# Designing a nanobody against RNA polymerase subunit sigma-24

The target was RNA polymerase subunit sigma-24 from Polaribacter.

Target sequence: MQQQADSNNFYKELMYKIKSADEAAFAVLYDRLWHRMYTLAFSLLKNKDLSKDLVQEVFVDFWVRRLEIENSNIEAYLIKATRFRVYKELRDDKFKKINIDFIDSLKAPHTNGVLEELQLKETETLIEKAINNLPKKRKQVFTLSRFTLLNNLEISQKLGISKRTVETQISLAIRSIKSEINY

Starting nanobody, numbered sequentially along the chain: QVQLVESGGGVVQPGRSLRLSCAASGSISDFHAIGWYRQAPGKQRELVASIYPNINLKNYADSVKGRFTISRDNSKNTMYLQMNSLKPEDTAVYYCYAGEFRSDSSGDGEFYDYWGQGTQVTVSS

Co-folded model of the target and the binder:
């Protein structure tokens, strides 16, 4: 019963020391949370080096900005920061895959080599503009669907809308994007 | 499988300096933590100084702050402990340490500790 209160006091005392530039306290925090944060990142990224780099970046950012952070639960803060950085990484990769799928669906005439590469880059630019032209709510739903690991139920819960509405918004977003790039 | 080799220990008078070196068989920038521990007779092994290479963080025991400086040369895979203003209570066997984080194919990870053989530092008049 006292163990959770003792754990909260431990991290609060660490944060107090860390804000005073106590490098030993930061080392304790780093050693204590490294494995858990790495495991979280790797479970989603499946890439050892990227996961190590991401966790490293989270800790460095935390240290640099320690005086700006007012959250007394630094354990939860660092876990959330790790998860957020993982989702950003997955979003960027998923977005590139969506662009490739849309390009394949265009059936555009192709020339060899360098010209195909230039047409691909132009198509990617058109896709990005089409996404940016989506109505605000539709863009939000589409972005969550394509750039996070959230399923439609989780998106519906996050945004406070029905699952059916999520499905409709995604479908309408895809149609709008295809219409703009086929033009 | 990682080998750590210390050098630089010896007998010195109080107030003098020594520099310890530790050569690693692998890249020291790849370790989670590297550093120096010491063990005096009848006492537990204790941290003296450490570097966390990925975040470039240095950490010192209170008893050596301002007197000892840890450093590294990544091109030589070597770390150093400059020990100034030595006191009799610094007398100990000094061990080079490296901690490696390894993950298996499933993504589970473990820390592995590597230790040098130790080098004696004696501060006596």
């Amino acid at each position: 019963m006292q163990q959770q209160a003792d754990s909260n006091n431990f991290y609060k005392e660490l944060m107090y020391k860390i804000k005073s530039a106590d490098e030993a306290a930061f080392a304790v925090l780093y050693d204590r949370l490294w494995h858990r944060m790495y495991t979280l990142a790797f479970s989603l990224l499946k890439n050892k080096d990227l996961s190590k780099d991401l966790v490293q970046e989270v800790f460095v950012d935390f240290w640099v900005r320690r005086l700006e952070i007012e959250n007394s639960n630094i354990e939860a803060y660092l876990i959330k920061a790790t998860r957020f950085r993982v989702y950003k990484e997955l979003r960027d990769d998923k977005f590139k895959k969506i662009n490739i799928d849309f390009i394949d669906s265009l059936k555009a005439p192709h020339t060899n080599g360098v010209l195909e590469e230039l047409q691909l880059k132009e198509t990617e630019t058109l896709i990005e503009k089409a996404i940016n032209n989506l109505p605000k709510k539709r863009k939000q739903v589409f972005t969550l669907s394509r750039f996070t690991l959230l399923n439609n139920l989780e998106i519906s819960q996050k945004l406070g809308i029905s699952k059916r509405t999520v499905e409709t918004q995604i479908s309408l977003a895809i149609r709008s994007i295809k219409s703009e790039i086929n033009y | 499988q990682v080998q750590l080799v210390e050098s630089g220990g010896g007998v010195v008078q109080p107030g003098r300096s020594l520099r310890l070196s530790c050569a690693a068989s692998g890249s020291i920038s790849d370790f989670h933590a590297i550093g120096w521990y010491r063990q005096a007779p009848g006492k537990q092994r204790e941290l003296v100084a450490s570097i966390y290479p990925n975040i470039n963080l240095k950490n010192y025991a209170d008893s050596v702050k301002g007197r000892f400086t840890i450093s590294r040369d990544n091109s030589k895979n070597t770390m150093y402990l400059q020990m100034n203003s030595l006191k009799p209570e610094d007398t100990a066997v000094y061990y080079c340490y490296a901690g490696e984080f390894r993950s298996d194919s499933s993504g589970d990870g473990e820390f592995y500790d590597y230790w040098g053989q130790g080098t004696q530092v004696t501060v006596s008049s």

All structures and outcomes here came from computation, and none was measured.

## 1. N59L

The N59L mutant looked, in the prediction, like a better binder than the starting design. In the binder's CDR2, N59 had rested against target A24, and leucine reached both A24 and E23, although binder L57 lost its contact with target F26. A nonpolar side chain probably suited the alanine methyl group and the glutamate's hydrocarbon stem better than an amide did. This mutant became the baseline.

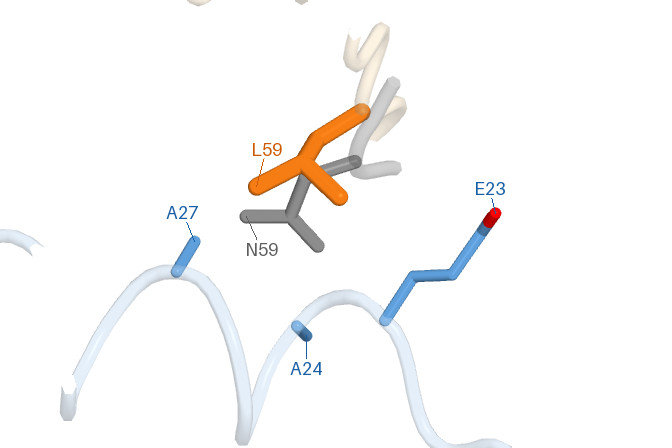
N59L beside target E23, A24 and A27, with the old side chain in gray, the new one in orange and target residues in blue. These views use one predicted model apiece and draw its polar contacts as dashes; only those that persist from model to model count as bonds in the text.

## 2. I55R

The modelled interface after I55R was far less stable. Binder I55, in CDR2, had nestled against target F26, Y30 and V60, whereas the arginine mutant could not be placed reliably on the target. A long, charged side chain was probably a poor match for this hydrophobic patch. I55 was kept.

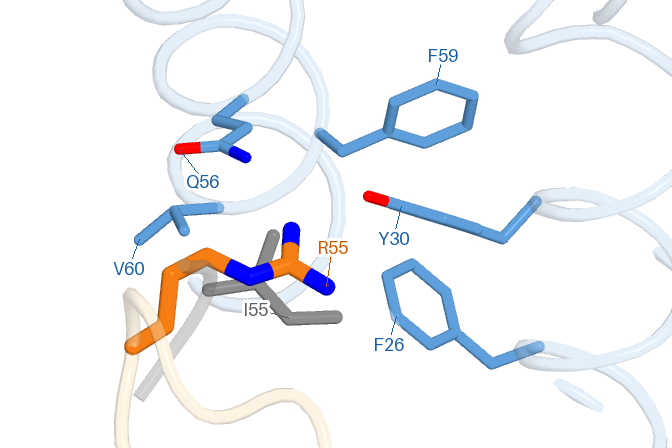
I55R with target F26, Y30, Q56, F59 and V60.

## 3. Y52M

Once Y52M was introduced, the predicted interaction weakened sharply. Binder Y52, also in CDR2, had lain against target A27, Y30 and D31 and formed a hydrogen bond with D31. With methionine, no dependable binding arrangement emerged. The likely cost was losing both a flat ring for packing and a hydroxyl for the carboxylate, and the mutation was dropped.

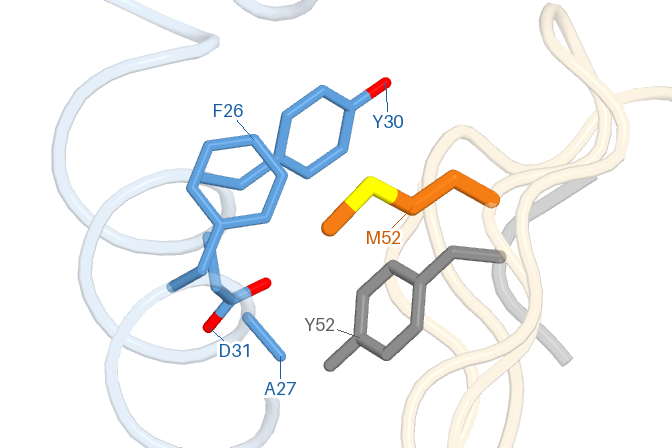
Y52M with target F26, A27, Y30 and D31.

## 4. D30E

The D30E form of the binder was predicted to grip the target about as tightly as the baseline. Both aspartate and glutamate at this CDR1 position only grazed target K52, so the longer acid found no firm partner. Binder I55 picked up a contact with target Q56, without evident benefit. D30 stayed.

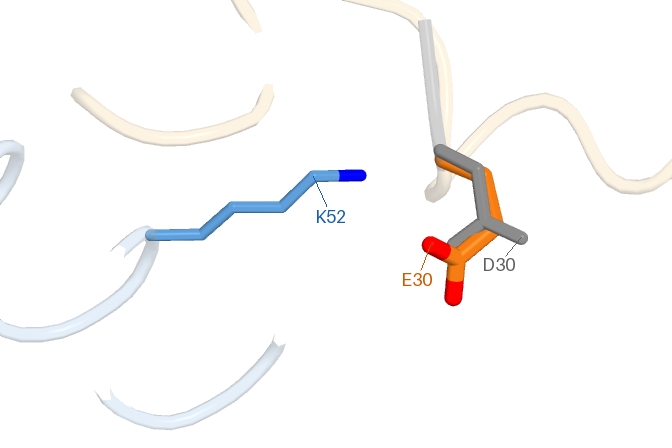
D30E near target K52.

## 5. H32N

The H32N mutant was computed to be a much worse binder than the baseline. In CDR1, binder H32 had pressed against target Y30 and W34 while hydrogen bonding to D31. The mutant had no trustworthy position on the target. Asparagine can form hydrogen bonds, but it probably could not reproduce the reach and ring packing of histidine. H32 was retained.

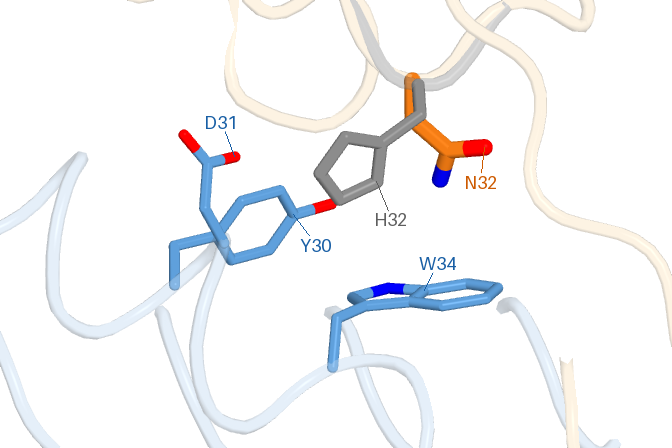
H32N laid onto the earlier design's pose, with target Y30, D31 and W34.

## 6. F111W

After F111W, the interface was predicted to be less stable. Binder F111, in CDR3, had leaned on target W34, but tryptophan made no consistent contact with the target. The larger ring system apparently could not settle where the phenyl ring had been, and F111 was kept.

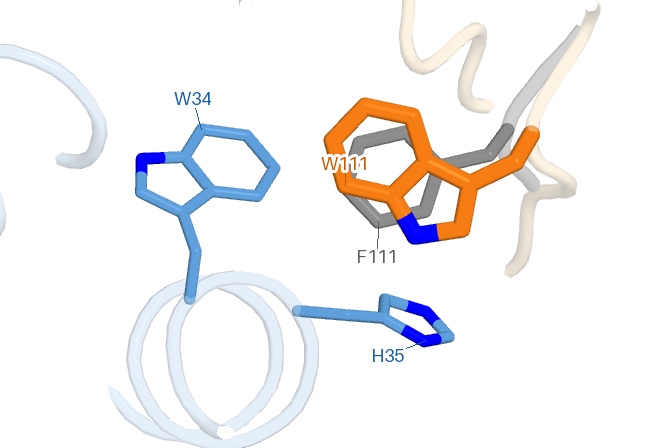
F111W with target W34 and H35.

## 7. Y52Q

With Y52Q, the computed interaction became far weaker. Tyrosine's packing on target A27, Y30 and D31 and its hydrogen bond to D31 gave way to an uncertain placement of the whole binder. Glutamine offered a hydrogen bond donor, which methionine had lacked, yet fared poorly too. This suggested that the ring mattered, perhaps both as a packing surface and as a rigid support for the hydroxyl. Y52 remained.

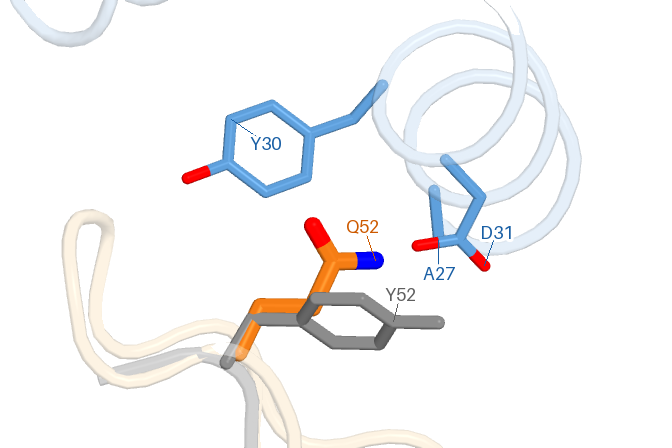
Y52Q superimposed on the earlier design's pose, with target A27, Y30 and D31.

## 8. S103W

The S103W binder was expected to hold the target far less tightly. In CDR3, S103 had touched and hydrogen bonded to target Y38, while its backbone bonded to K48. The tryptophan mutant yielded no convincing complex. A bulky indole plausibly crowded a site that suited a compact polar group, and the mutation was discarded.

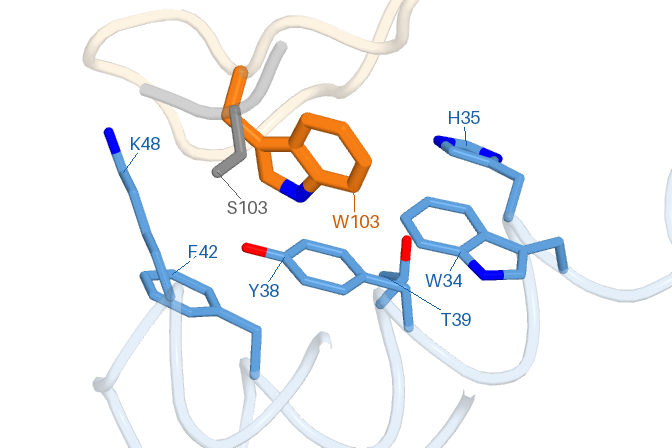
S103W among target W34, H35, Y38, T39, F42 and K48.

## 9. L57Y

The L57Y mutant appeared in the model to be a far poorer binder. Binder L57, in CDR2, had sat against target E23 and A27, but with tyrosine the binding arrangement was left in doubt. Alanine lets a partner approach a helix closely, so there may have been too little room for a long, rigid ring. L57 was kept.

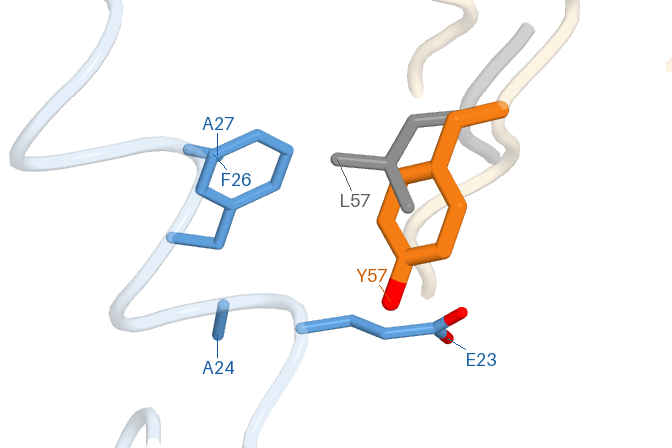
L57Y laid onto the earlier design's pose, with target E23, A24, F26 and A27.

## 10. F111Y

F111Y lowered the predicted stability of the interface. Tyrosine preserved phenylalanine's contact with target W34, and the backbone of binder G107 even gained a hydrogen bond to target T39, so the contacts did not explain the decline. Taken with F111W, the result suggested a preference for a plain phenyl ring over larger, more polar ones. F111 stayed.

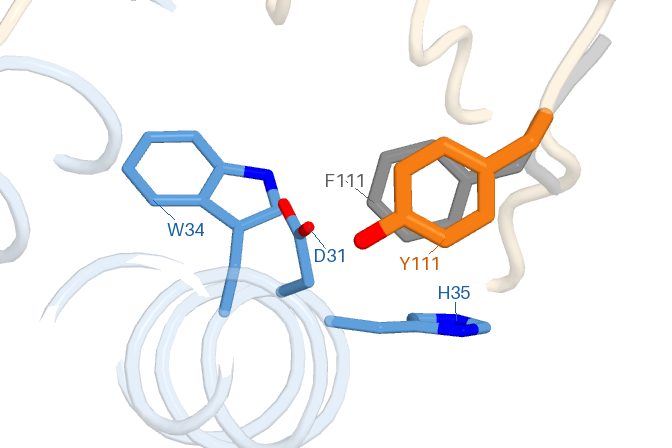
F111Y with target D31, W34 and H35.

## 11. I55T

When I55T was introduced, the modelled interaction weakened greatly. Isoleucine had covered target F26, Y30 and V60, and threonine left the binder without a well-defined position. Threonine shares isoleucine's branching but is shorter and carries a hydroxyl. As with arginine, the patch seemed to disfavor the loss of a fully nonpolar partner, and I55 was retained.

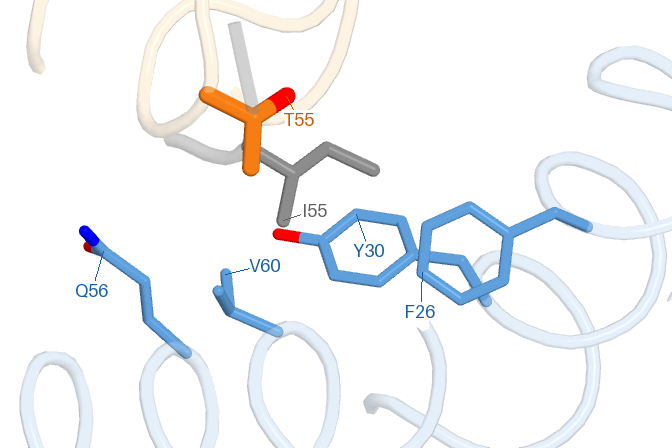
I55T superimposed on the earlier design's pose, with target F26, Y30, Q56 and V60.

## 12. H32Y

The H32Y form had a much looser predicted grip on the target. Histidine had fitted against target Y30 and W34 and bonded to D31, whereas the tyrosine mutant could not be positioned with any certainty. Since both a smaller amide and a larger aromatic had fared badly, the site probably depended on the imidazole's particular size and hydrogen bonding geometry. H32 stayed.

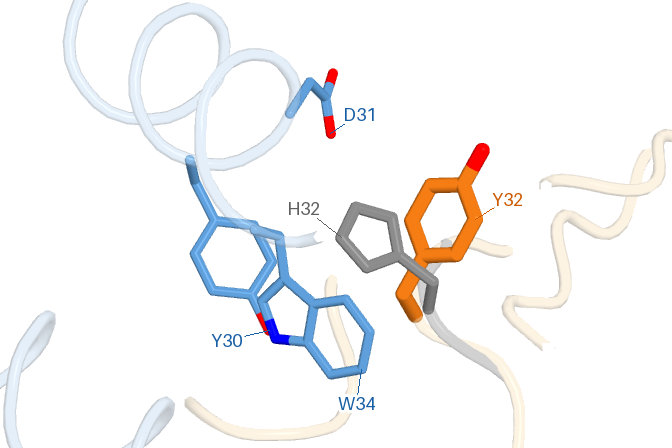
H32Y laid onto the earlier design's pose, with target Y30, D31 and W34.

## 13. G99K

The G99K mutant was predicted to be a far better binder than the baseline. Neither glycine nor lysine at this CDR3 position made lasting contact with the target. Binder I55 gained a contact with target Q56, but that had also happened with D30E to no effect, so the contacts did not account for the gain. One possibility was that replacing a flexible glycine steadied the loop. The new baseline carried N59L and G99K.

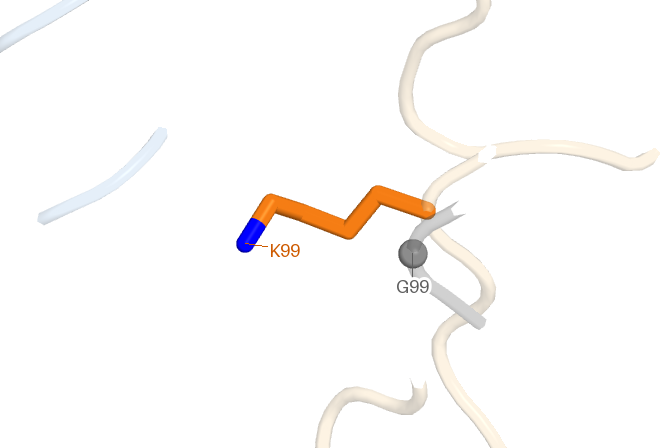
G99K, with no target residue close enough to be drawn.

## 14. S103D

The computed interface after S103D was about as stable as before. Aspartate kept serine's packing and hydrogen bond with target Y38. At target K48, it traded the backbone hydrogen bond for packing and a salt bridge. Binder N54 also gained a backbone hydrogen bond to target Q56, while I55 lost touch with that residue. These exchanges may have cancelled out. Unlike tryptophan, a small polar residue was tolerated, but the baseline kept S103.

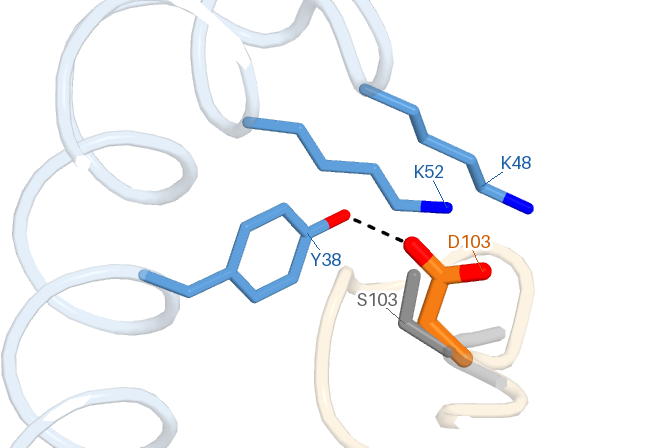
S103D with target Y38, K48 and K52.

## 15. K58P

Once K58P was in place, the predicted interaction weakened. Lysine and proline at this CDR2 position both only brushed target E23. Elsewhere, binder N54 gained a backbone hydrogen bond to target Q56 and I55 lost its Q56 contact, the same exchange that had accompanied the neutral S103D. The cost more likely came from proline, which lacks a backbone NH, constraining the chain between binder L57 and L59. K58 was kept.

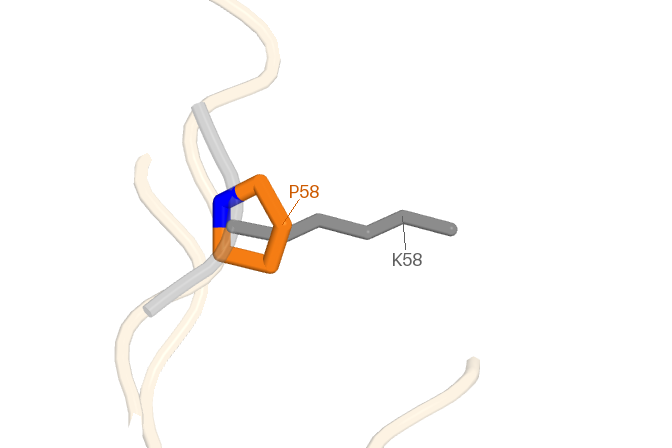
K58P, with no target residue near enough to be shown.

## 16. N54G

The N54G binder was modelled as gripping the target more tightly. In CDR2, N54 had rested on target Q56, while glycine made only glancing contact with Y30, Q56 and V60. Lighter contact did not itself explain the improvement. Glycine may have eased the turn of the loop or relieved crowding beside binder I55. N54G joined N59L and G99K in the baseline.

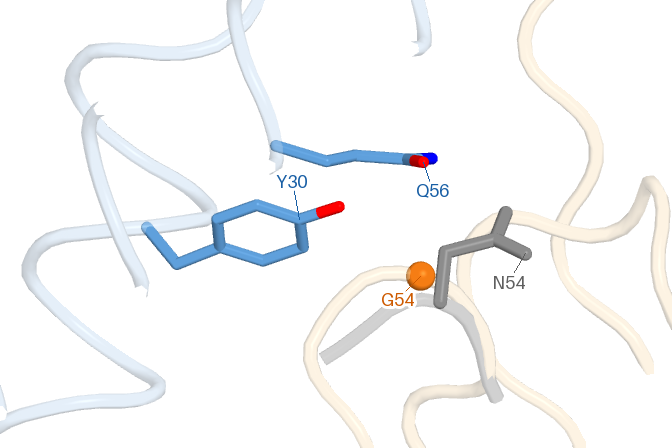
N54G with target Y30 and Q56.

## 17. I55F

The I55F mutant looked like a worse binder than the baseline in the prediction. Phenylalanine met the same target residues as isoleucine: F26, Y30, Q56 and V60. Binder G54 gained a backbone hydrogen bond to Q56, but L57 lost contact with target A27, hinting that the larger ring shifted the loop. The decline was milder than those with arginine or threonine on an earlier baseline, consistent with a hydrophobic site that also selects for shape. I55 remained.

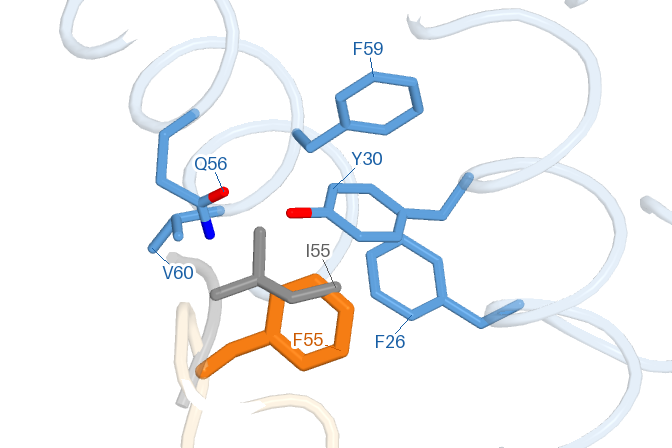
I55F with target F26, Y30, Q56, F59 and V60.

## 18. K58H

After K58H, the predicted stability of the interface was essentially unchanged. Histidine, like lysine, had only marginal contact with target E23. This supported the inference that proline's penalty arose from the backbone rather than from losing lysine's charge. The mutation was not carried forward.

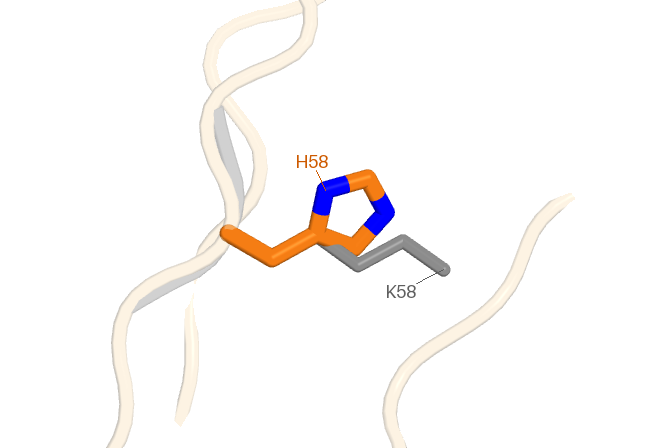
K58H, with no target residue close enough to be drawn.

## The best design and what this target wants

The best design combined N54G, N59L and G99K. It had a confidently modelled interface and was predicted to bind far better than the starting nanobody.

Final sequence: QVQLVESGGGVVQPGRSLRLSCAASGSISDFHAIGWYRQAPGKQRELVASIYPGINLKLYADSVKGRFTISRDNSKNTMYLQMNSLKPEDTAVYYCYAKEFRSDSSGDGEFYDYWGQGTQVTVSS

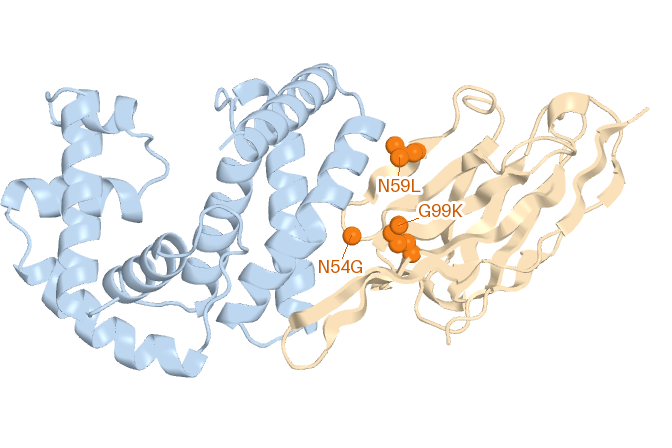
The whole final complex, with the target in pale blue, the binder in pale orange and the side chains that differ from the start as orange spheres.

On this helical surface, the predictions favored rings that could both pack and hydrogen bond around target Y30 and D31, namely histidine at binder position 32 and tyrosine at 52. They also favored medium-sized aliphatic side chains in CDR2: isoleucine at 55 against target F26, Y30, Q56 and V60, leucine at 57 against E23 and A27, and leucine at 59 against E23 and A24.

In CDR3, the predictions favored phenylalanine at 111 against target W34, and a small polar residue, serine or aspartate, at 103 beside target Y38 and K48. Binder F101 lay against target W34, H35 and Y38, and the backbone of binder G109 hydrogen bonded to H35, but neither position was varied. Glycine at 54 and lysine at 99 were favored despite little or no direct contact, possibly through loop shape.

The predictions argued against replacing H32 or Y52, against charged or polar residues at 55, against larger rings at 55, 57, 103 and 111, and against proline at 58. Overall, they favored preserving the closely fitted center of the interface and making changes around it.